Designing a minibinder against a mycobacterial TPM domain-containing protein

Our target is a TPM domain-containing protein from Mycobacteriaceae.

Target sequence: MTLAQAVTDSTGALSSEQIAEVKSTVKSLQAARDVRLWVVYVDAFNVPPGEWARKTLSLTNMGERDAILAVATKQRKYAFLVAPAAGNRQAVDDMRINTIEPKLRDGDFAGAAVAAATGLQTLS

Starting binder sequence: MKTYKYKYKDEDGDITDIEIFEENGYYYHPSENEFPDLDDEEAKRKKRKLYEKIEKLIEELEQ

Modelled complex:
Amino acid sequence: MTLAQAVTDSTGALSSEQIAEVKSTVKSLQAARDVRLWVVYVDAFNVPPGEWARKTLSLTNMGERDAILAVATKQRKYAFLVAPAAGNRQAVDDMRINTIEPKLRDGDFAGAAVAAATGLQTLS
Amino acid sequence: MKTYKYKYKDEDGDITDIEIFEENGYYYHPSENEFPDLDDEEAKRKKRKLYEKIEKLIEELEQ
């Protein structure tokens, strides 16, 4: 999928207030650490989530300071890919398990993106 | 870009395919994640073990 902006919701699952909150946290991350987090909500992935996210980043011309959170809200699958300058692998794995996935379990799709952005912002 | 593929068998006998991508000397994994259904500490423990295995494989590739 080709992305035109930092936050894309093709599902209608998020309110305008929730989208604004996600955009604000993504903007704060970029300002603090020069990391661009791309957030994408779709109904379903047509390929495995990691492959979908990697191809989407490739079409968006991903740099070494980019990350993507892609969420298939109806399929209940997601991918969180983080380039090496944007975050280390162990911290990213901890974010997946401890913060992002609990929010997704509860249907808090905006909260999952806020957790991803906040988690990336706290890394050094 | 290179792709490295492995099989991982967990303690319950379930097999997971691991893929590791390498691009310009940089290694990462395209984790395939599902939303958890429950706040299940056993599921978190199994996923941490999977991630620990992936990290070990990447460290071996970087040597």

Every structure here is computed rather than measured, so take each effect on binding as a prediction.

1. We begin with the binder mutations F35Y/L38Q, which are predicted to be harmless but bring no gain. The binder's loop residue Phe35 nestles among the target's Val71, Arg76, Lys77, Tyr78, Leu104 and Phe109, with a backbone hydrogen bond to Arg76. Tyrosine keeps that bond but trades the hydrophobic Val71 and Phe109 for the target's Glu101. Position 38 only grazes the target's Arg105 either way. The starting design remains our template, the best so far, on which each round builds.

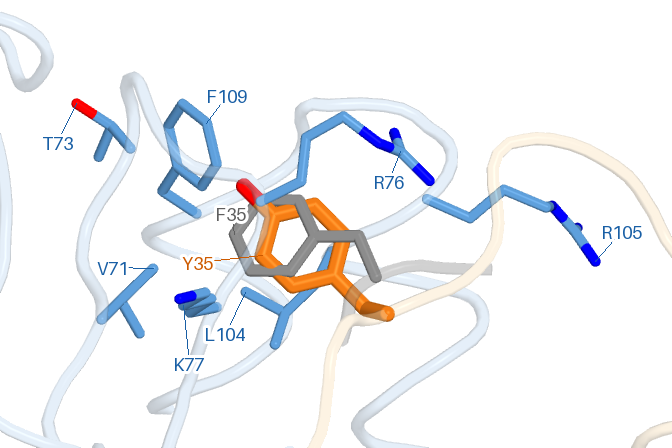
F35Y, with the old side chain in gray, the new one in orange, and target residues including Val71, Leu104 and Phe109 in blue. Here and below, any dashes link polar atoms that lie close in one sampled model; the text counts only contacts that most of the models share.

2. Next comes H29V/K47V, and the predicted effect is strongly negative. In the template, loop residue His29 hydrogen bonds to the target's Asp93, while Lys47, on the helix, lies against the target's Ile97 and forms a salt bridge with its Glu101. Valine can supply neither polar interaction. That is a plausible cause, though the variant cannot be placed reliably on the target.

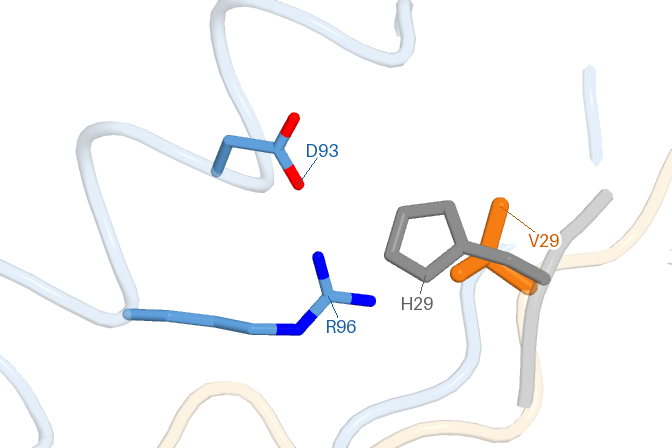
H29V beside the target's Asp93 and Arg96, with the variant laid onto the template's pose.

3. N33V/D39W is predicted to be harmful. The binder's Asn33 pairs backbone to backbone with the target's Tyr78, whereas valine rests on the target's Pro49 instead. Further along the binder loop, Asp39 gives up its salt bridge to the target's Arg105 for a tryptophan that hardly makes contact. Either loss could be responsible.

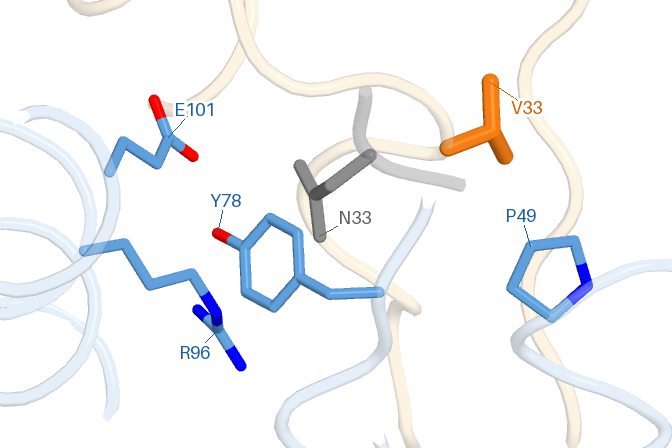
N33V with the target's Pro49, Tyr78, Arg96 and Glu101.

4. For P36V/E62G, the predicted effect is negative. The template's Pro36 sits against the target's Glu101 and Arg105, and Glu62, at the end of the binder helix, pairs with the target's Arg89. The mutations remove a ring that restrains the loop and a complementary charge, but the modelled placement is too uncertain to show the consequences.

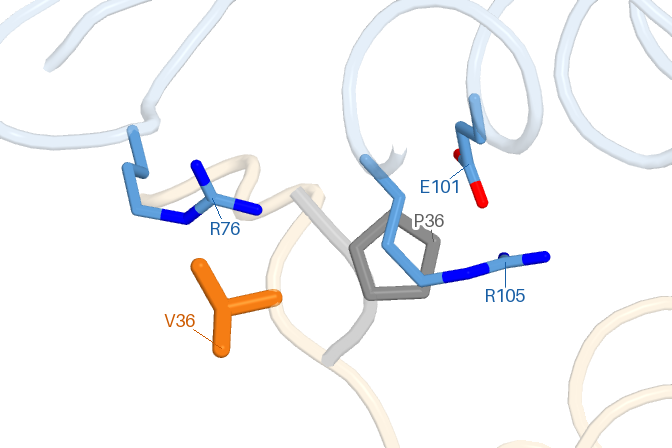
P36V near the target's Arg76, Glu101 and Arg105.

5. The helix mutations K47I/R48K are predicted to be harmful. Isoleucine cannot reproduce the salt bridge from the binder's Lys47 to the target's Glu101. Lysine keeps the charge with which the binder's Arg48 meets the target's Asp94, but has less reach. Without a dependable model of this complex, both explanations are tentative.

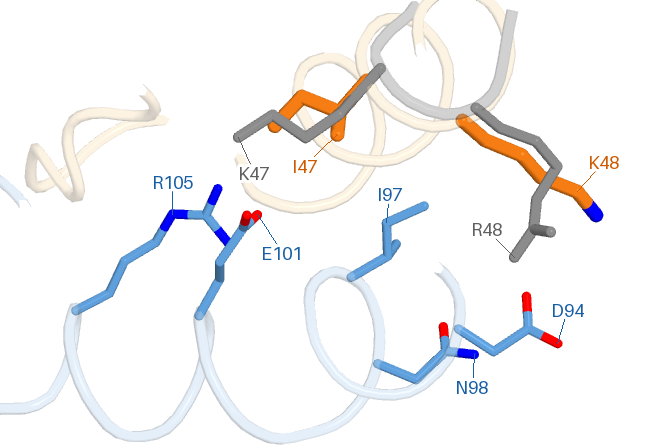
K47I/R48K with target residues including Asp94, Ile97 and Glu101.

6. With P30K/E62L, the predicted effect is neutral, and the template stays. The binder's Pro30 touches the target's Gly50, while lysine finds no stable partner. Leucine at 62 loses the salt bridge to the target's Arg89. Both original contacts look dispensable, although new ones may compensate: the binder's Asp37 pairs with the target's Arg76, and the binder's Arg48 leans on the target's Ile97.

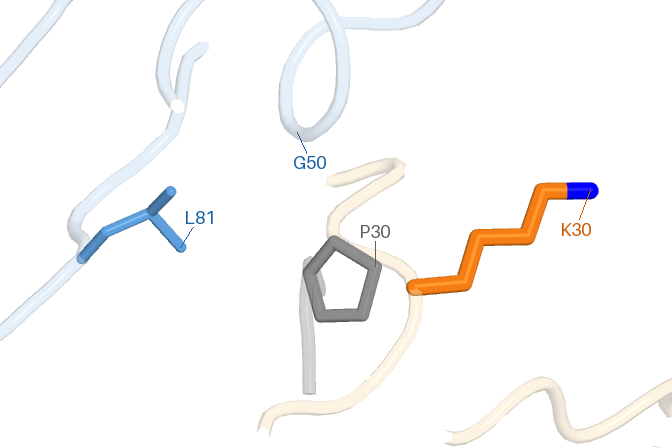
P30K beside the target's Gly50 and Leu81.

7. This round brings F21K/D39H, predicted to be harmful. Phe21, on the binder's second strand, lies against the target's Arg54, where a lysine might be repelled. Histidine at 39 removes the negative charge facing the target's Arg105. No trustworthy arrangement emerges for the variant, so we are reasoning from the old contacts alone.

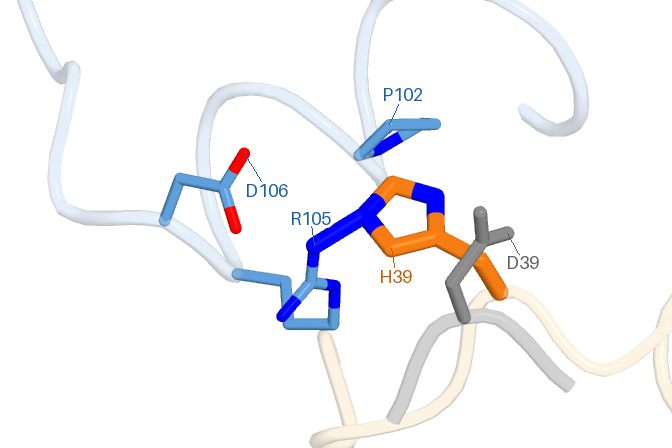
D39H with the target's Pro102, Arg105 and Asp106.

8. The loop mutations P30S/E32N are predicted to be helpful. Where proline touches the target's Gly50, serine hydrogen bonds to the backbone of the target's Phe80 and contacts its Leu81. Position 32 gives up the target's Pro49 and a salt bridge to its Lys77, and now just brushes its Glu101. The binder's Asn33 also adds a hydrogen bond to the backbone of the target's Tyr78. Better bonding along this target strand may outweigh the lost charge pair, though we cannot credit either mutation alone. This becomes the template.

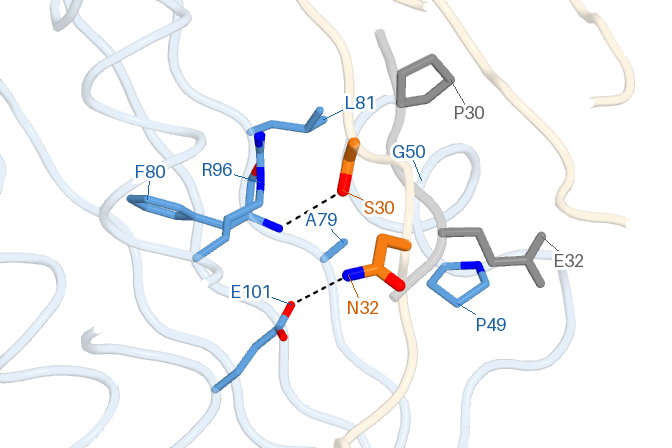
P30S/E32N with target residues including Pro49, Gly50, Phe80 and Leu81.

9. N24D/F35Y has a negative predicted effect. The binder's Asn24, in a loop, has no regular partner, and aspartate there brings a like charge near the target's Glu64. Tyrosine at 35 keeps most of phenylalanine's contacts but again loses the target's Phe109. Since F35Y is tolerated in round 1, repulsion at 24 is a reasonable suspect, but the template and the accompanying mutation both differ.

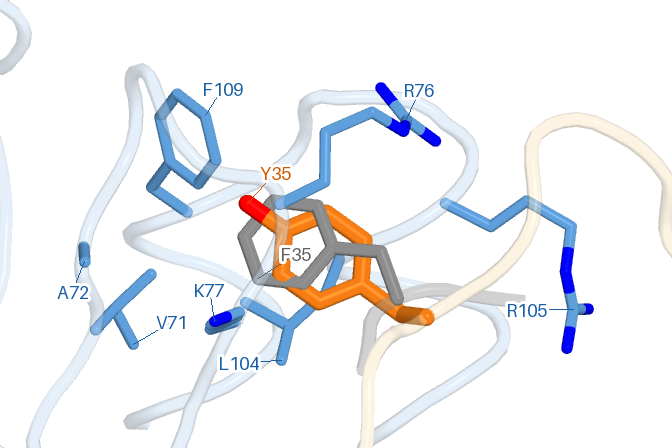
F35Y among target residues including Val71, Arg76, Leu104 and Phe109.

10. D37Y/D39E is predicted to be harmless, with no advantage, so it is not carried forward. The binder's Asp37 only skims the target's Arg76 and Arg105, while tyrosine settles against Arg76. Glutamate at 39 preserves the salt bridge to Arg105. Set beside rounds 3 and 7, this suggests that charge at 39 matters more than exact length.

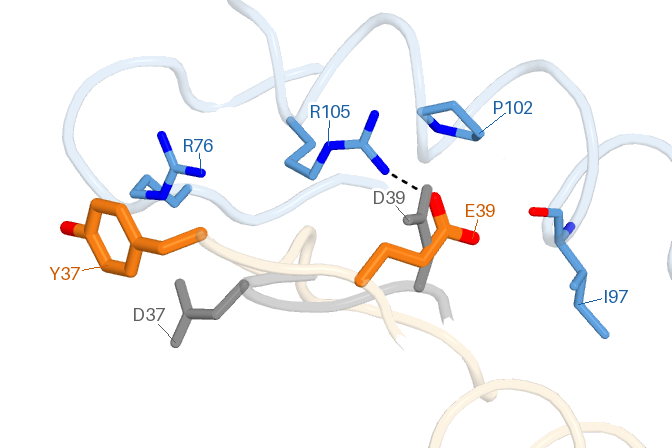
D37Y/D39E with target residues including Arg76, Pro102 and Arg105.

11. For S31G/L38D, the predicted effect is strongly positive. Neither original loop residue holds a lasting contact. The new glycine lightly touches the target's Tyr78, Phe80 and Arg96, and the aspartate just reaches its Arg105. The clearer changes are next door: the binder's Ser30 now pairs backbone to backbone with the target's Phe80 and contacts its Ala79, while the binder's Asp39 meets the target's Pro102. Glycine may let the loop bend into a closer fit, and aspartate may suit the nearby positive charge. Both enter the template together.

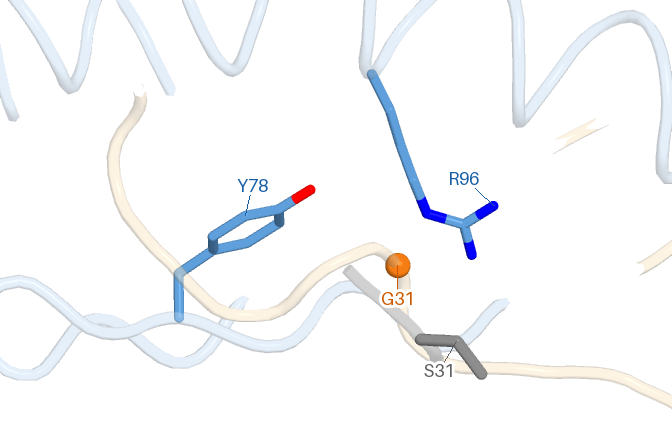
S31G beside the target's Tyr78 and Arg96.

12. We turn to N33W/P36Y, which is predicted to be harmful. Tryptophan at 33 loses asparagine's hydrogen bonds to the target's Tyr78 and spreads over surface that the binder's Phe35 also uses. Phe35 loses contact with the target's Val71 and Tyr78, which suggests crowding. Meanwhile, tyrosine at 36 gives up proline's fit against the target's Glu101 and Arg105.

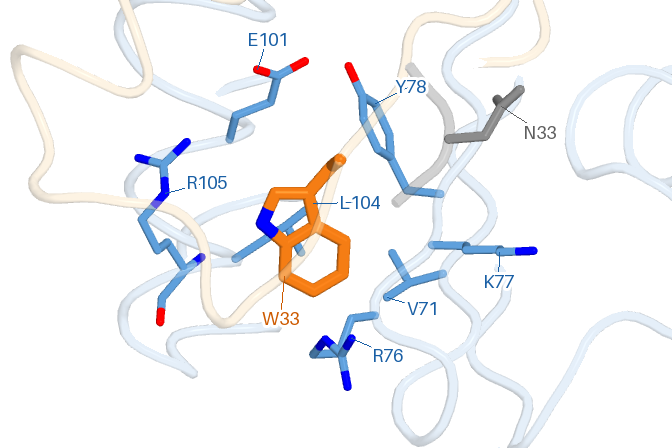
N33W near the target's Arg76, Lys77, Tyr78 and Leu104, with the old binder laid onto the new pose.

13. Y27I/R48M is predicted to be very harmful. Tyr27, on the binder's third strand, hydrogen bonds through its backbone to the target's Arg89, and the binder's Arg48 rests on the target's Ile97. Each replacement keeps only a glancing contact, and the binder's Asp39 leaves the target's Pro102. The interface may be loosening in several places at once.

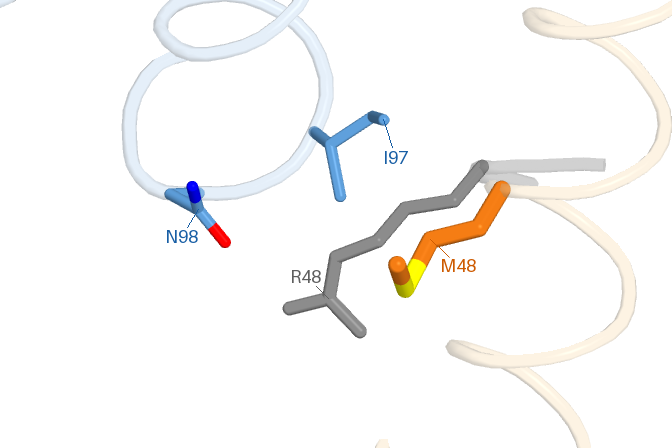
R48M beside the target's Ile97 and Asn98.

14. The predicted effect of H29W/G31Y is strongly negative. The template's His29 hydrogen bonds to the target's Asp93 and Arg96; tryptophan lies against both but bonds to neither. Tyrosine at 31 replaces the flexible glycine and scarcely reaches the target's Glu101. The binder's Tyr27 and Tyr28 also lose hydrogen bonds to the target's Arg89 and Arg54, respectively, as though the added bulk displaces the adjoining strand.

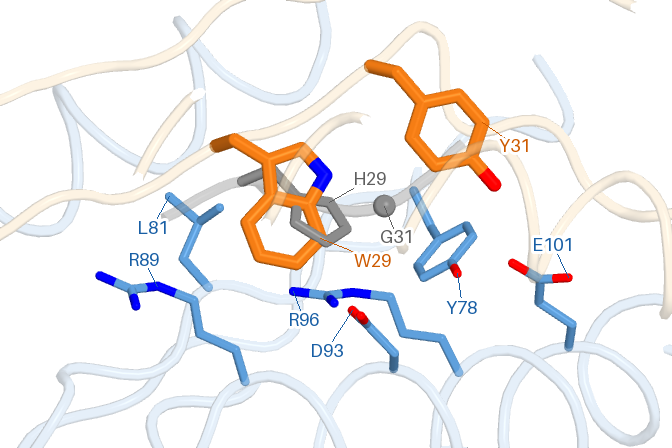
H29W/G31Y with target residues including Tyr78, Asp93, Arg96 and Glu101.

15. M1F/Y27I has a negative predicted effect. Phenylalanine at the binder's first position contacts the target's Arg54, as methionine does, and this time isoleucine at 27 keeps the backbone bond to the target's Arg89. The binder's Asn33 loses a hydrogen bond to the target's Tyr78, but other contacts appear, so there is no clear explanation. Notice that this round shares Y27I with round 13, although it is never tested alone.

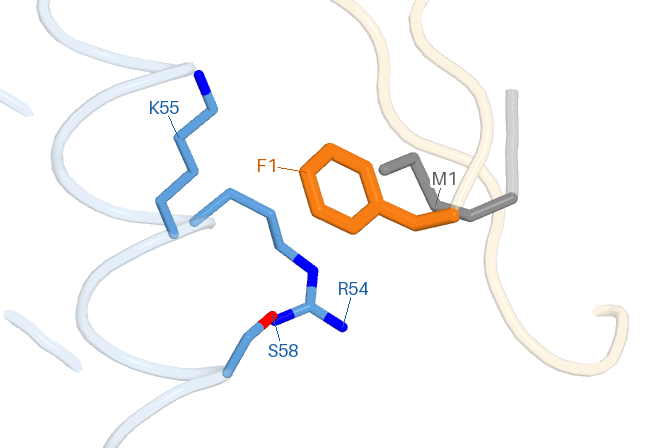
M1F with the target's Arg54, Lys55 and Ser58.

16. Now take D37W/I58L, predicted to be harmful. Tryptophan at 37 lies against the target's Arg76, but aspartate's backbone hydrogen bond to the target's Arg105 is gone. On the helix, leucine at 58 touches the target's Arg89 just as isoleucine does. Farther away, the binder's Glu23 and Tyr28 lose their polar links to the target's Arg54, so the cost may be partly indirect.

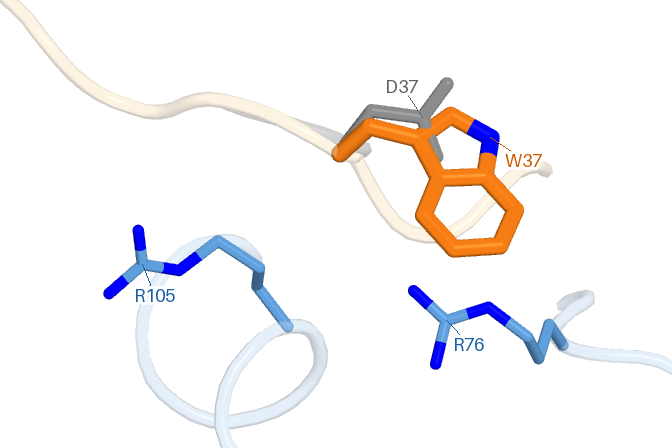
D37W near the target's Arg76 and Arg105.

17. With E19L/R48H, the predicted effect is negative. Leucine at 19, on the binder's second strand, removes a like charge near the target's Glu51 and contacts both that residue and the adjacent Gly50. Histidine at 48 still meets the target's Ile97. However, the binder's His29 loses a hydrogen bond to the target's Arg96, and the binder's Ser30 loses its backbone pairing with the target's Phe80. Those losses may outweigh the local relief.

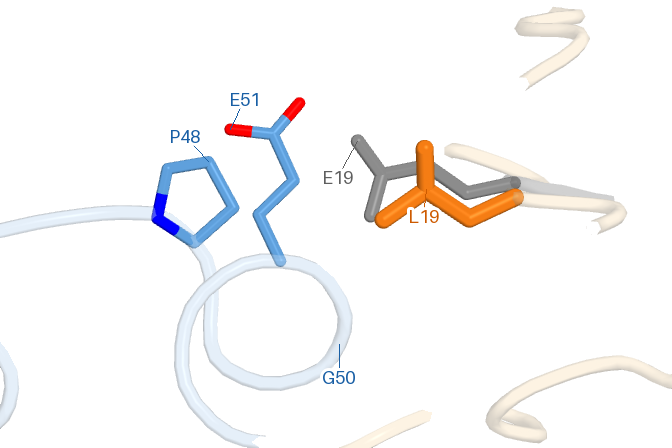
E19L with the target's Pro48, Gly50 and Glu51.

The best design overall is the template from round 11. It carries P30S/S31G/E32N/L38D, has a confidently modelled interface, and is predicted to bind far better than the start.

Final binder sequence: MKTYKYKYKDEDGDITDIEIFEENGYYYHSGNNEFPDDDDEEAKRKKRKLYEKIEKLIEELEQ

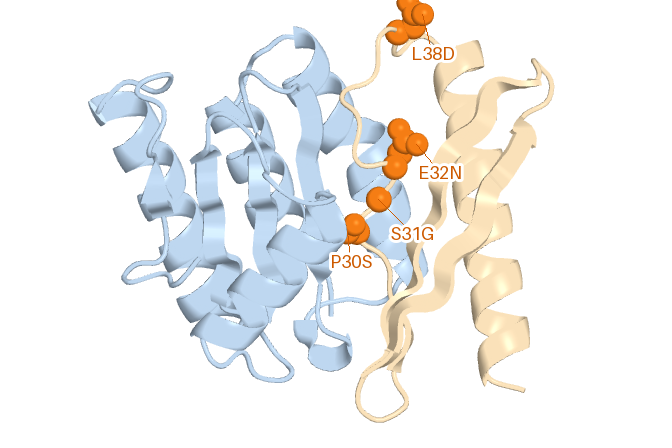
The whole final complex, with the target in pale blue, the binder in pale orange, and side chains that differ from the start as orange spheres.

So what does this target want from a binder? The predictions favor a loop that follows the target's strand at Tyr78 and Phe80 with backbone hydrogen bonds. On the binder, that goes with small residues, Ser30 and Gly31, followed by Asn32 and Asn33. The binder's Phe35 then fills the hydrophobic patch formed by the target's Val71, Leu104 and Phe109, with proline beside it at 36. Because the mutations come in pairs, each individual preference remains an inference.

Around that loop, the predictions favor matched polar groups: histidine at binder position 29 for the target's Asp93 and Arg96, an acidic residue at 39, and perhaps 38, for its Arg105, and lysine at 47 for its Glu101. They also favor keeping the binder's aromatic Phe21 and Tyr27, and its long Arg48 against the target's Ile97. The salt bridge from binder position 62 appears more negotiable.

The predictions disfavor bulky aromatics at binder positions 29, 31, 33 and 36, removing the charge at 39 or 47, and possibly placing an acid near the target's Glu64. Above all, they favor preserving the loop's hydrogen bonds over trading them for extra hydrophobic contact.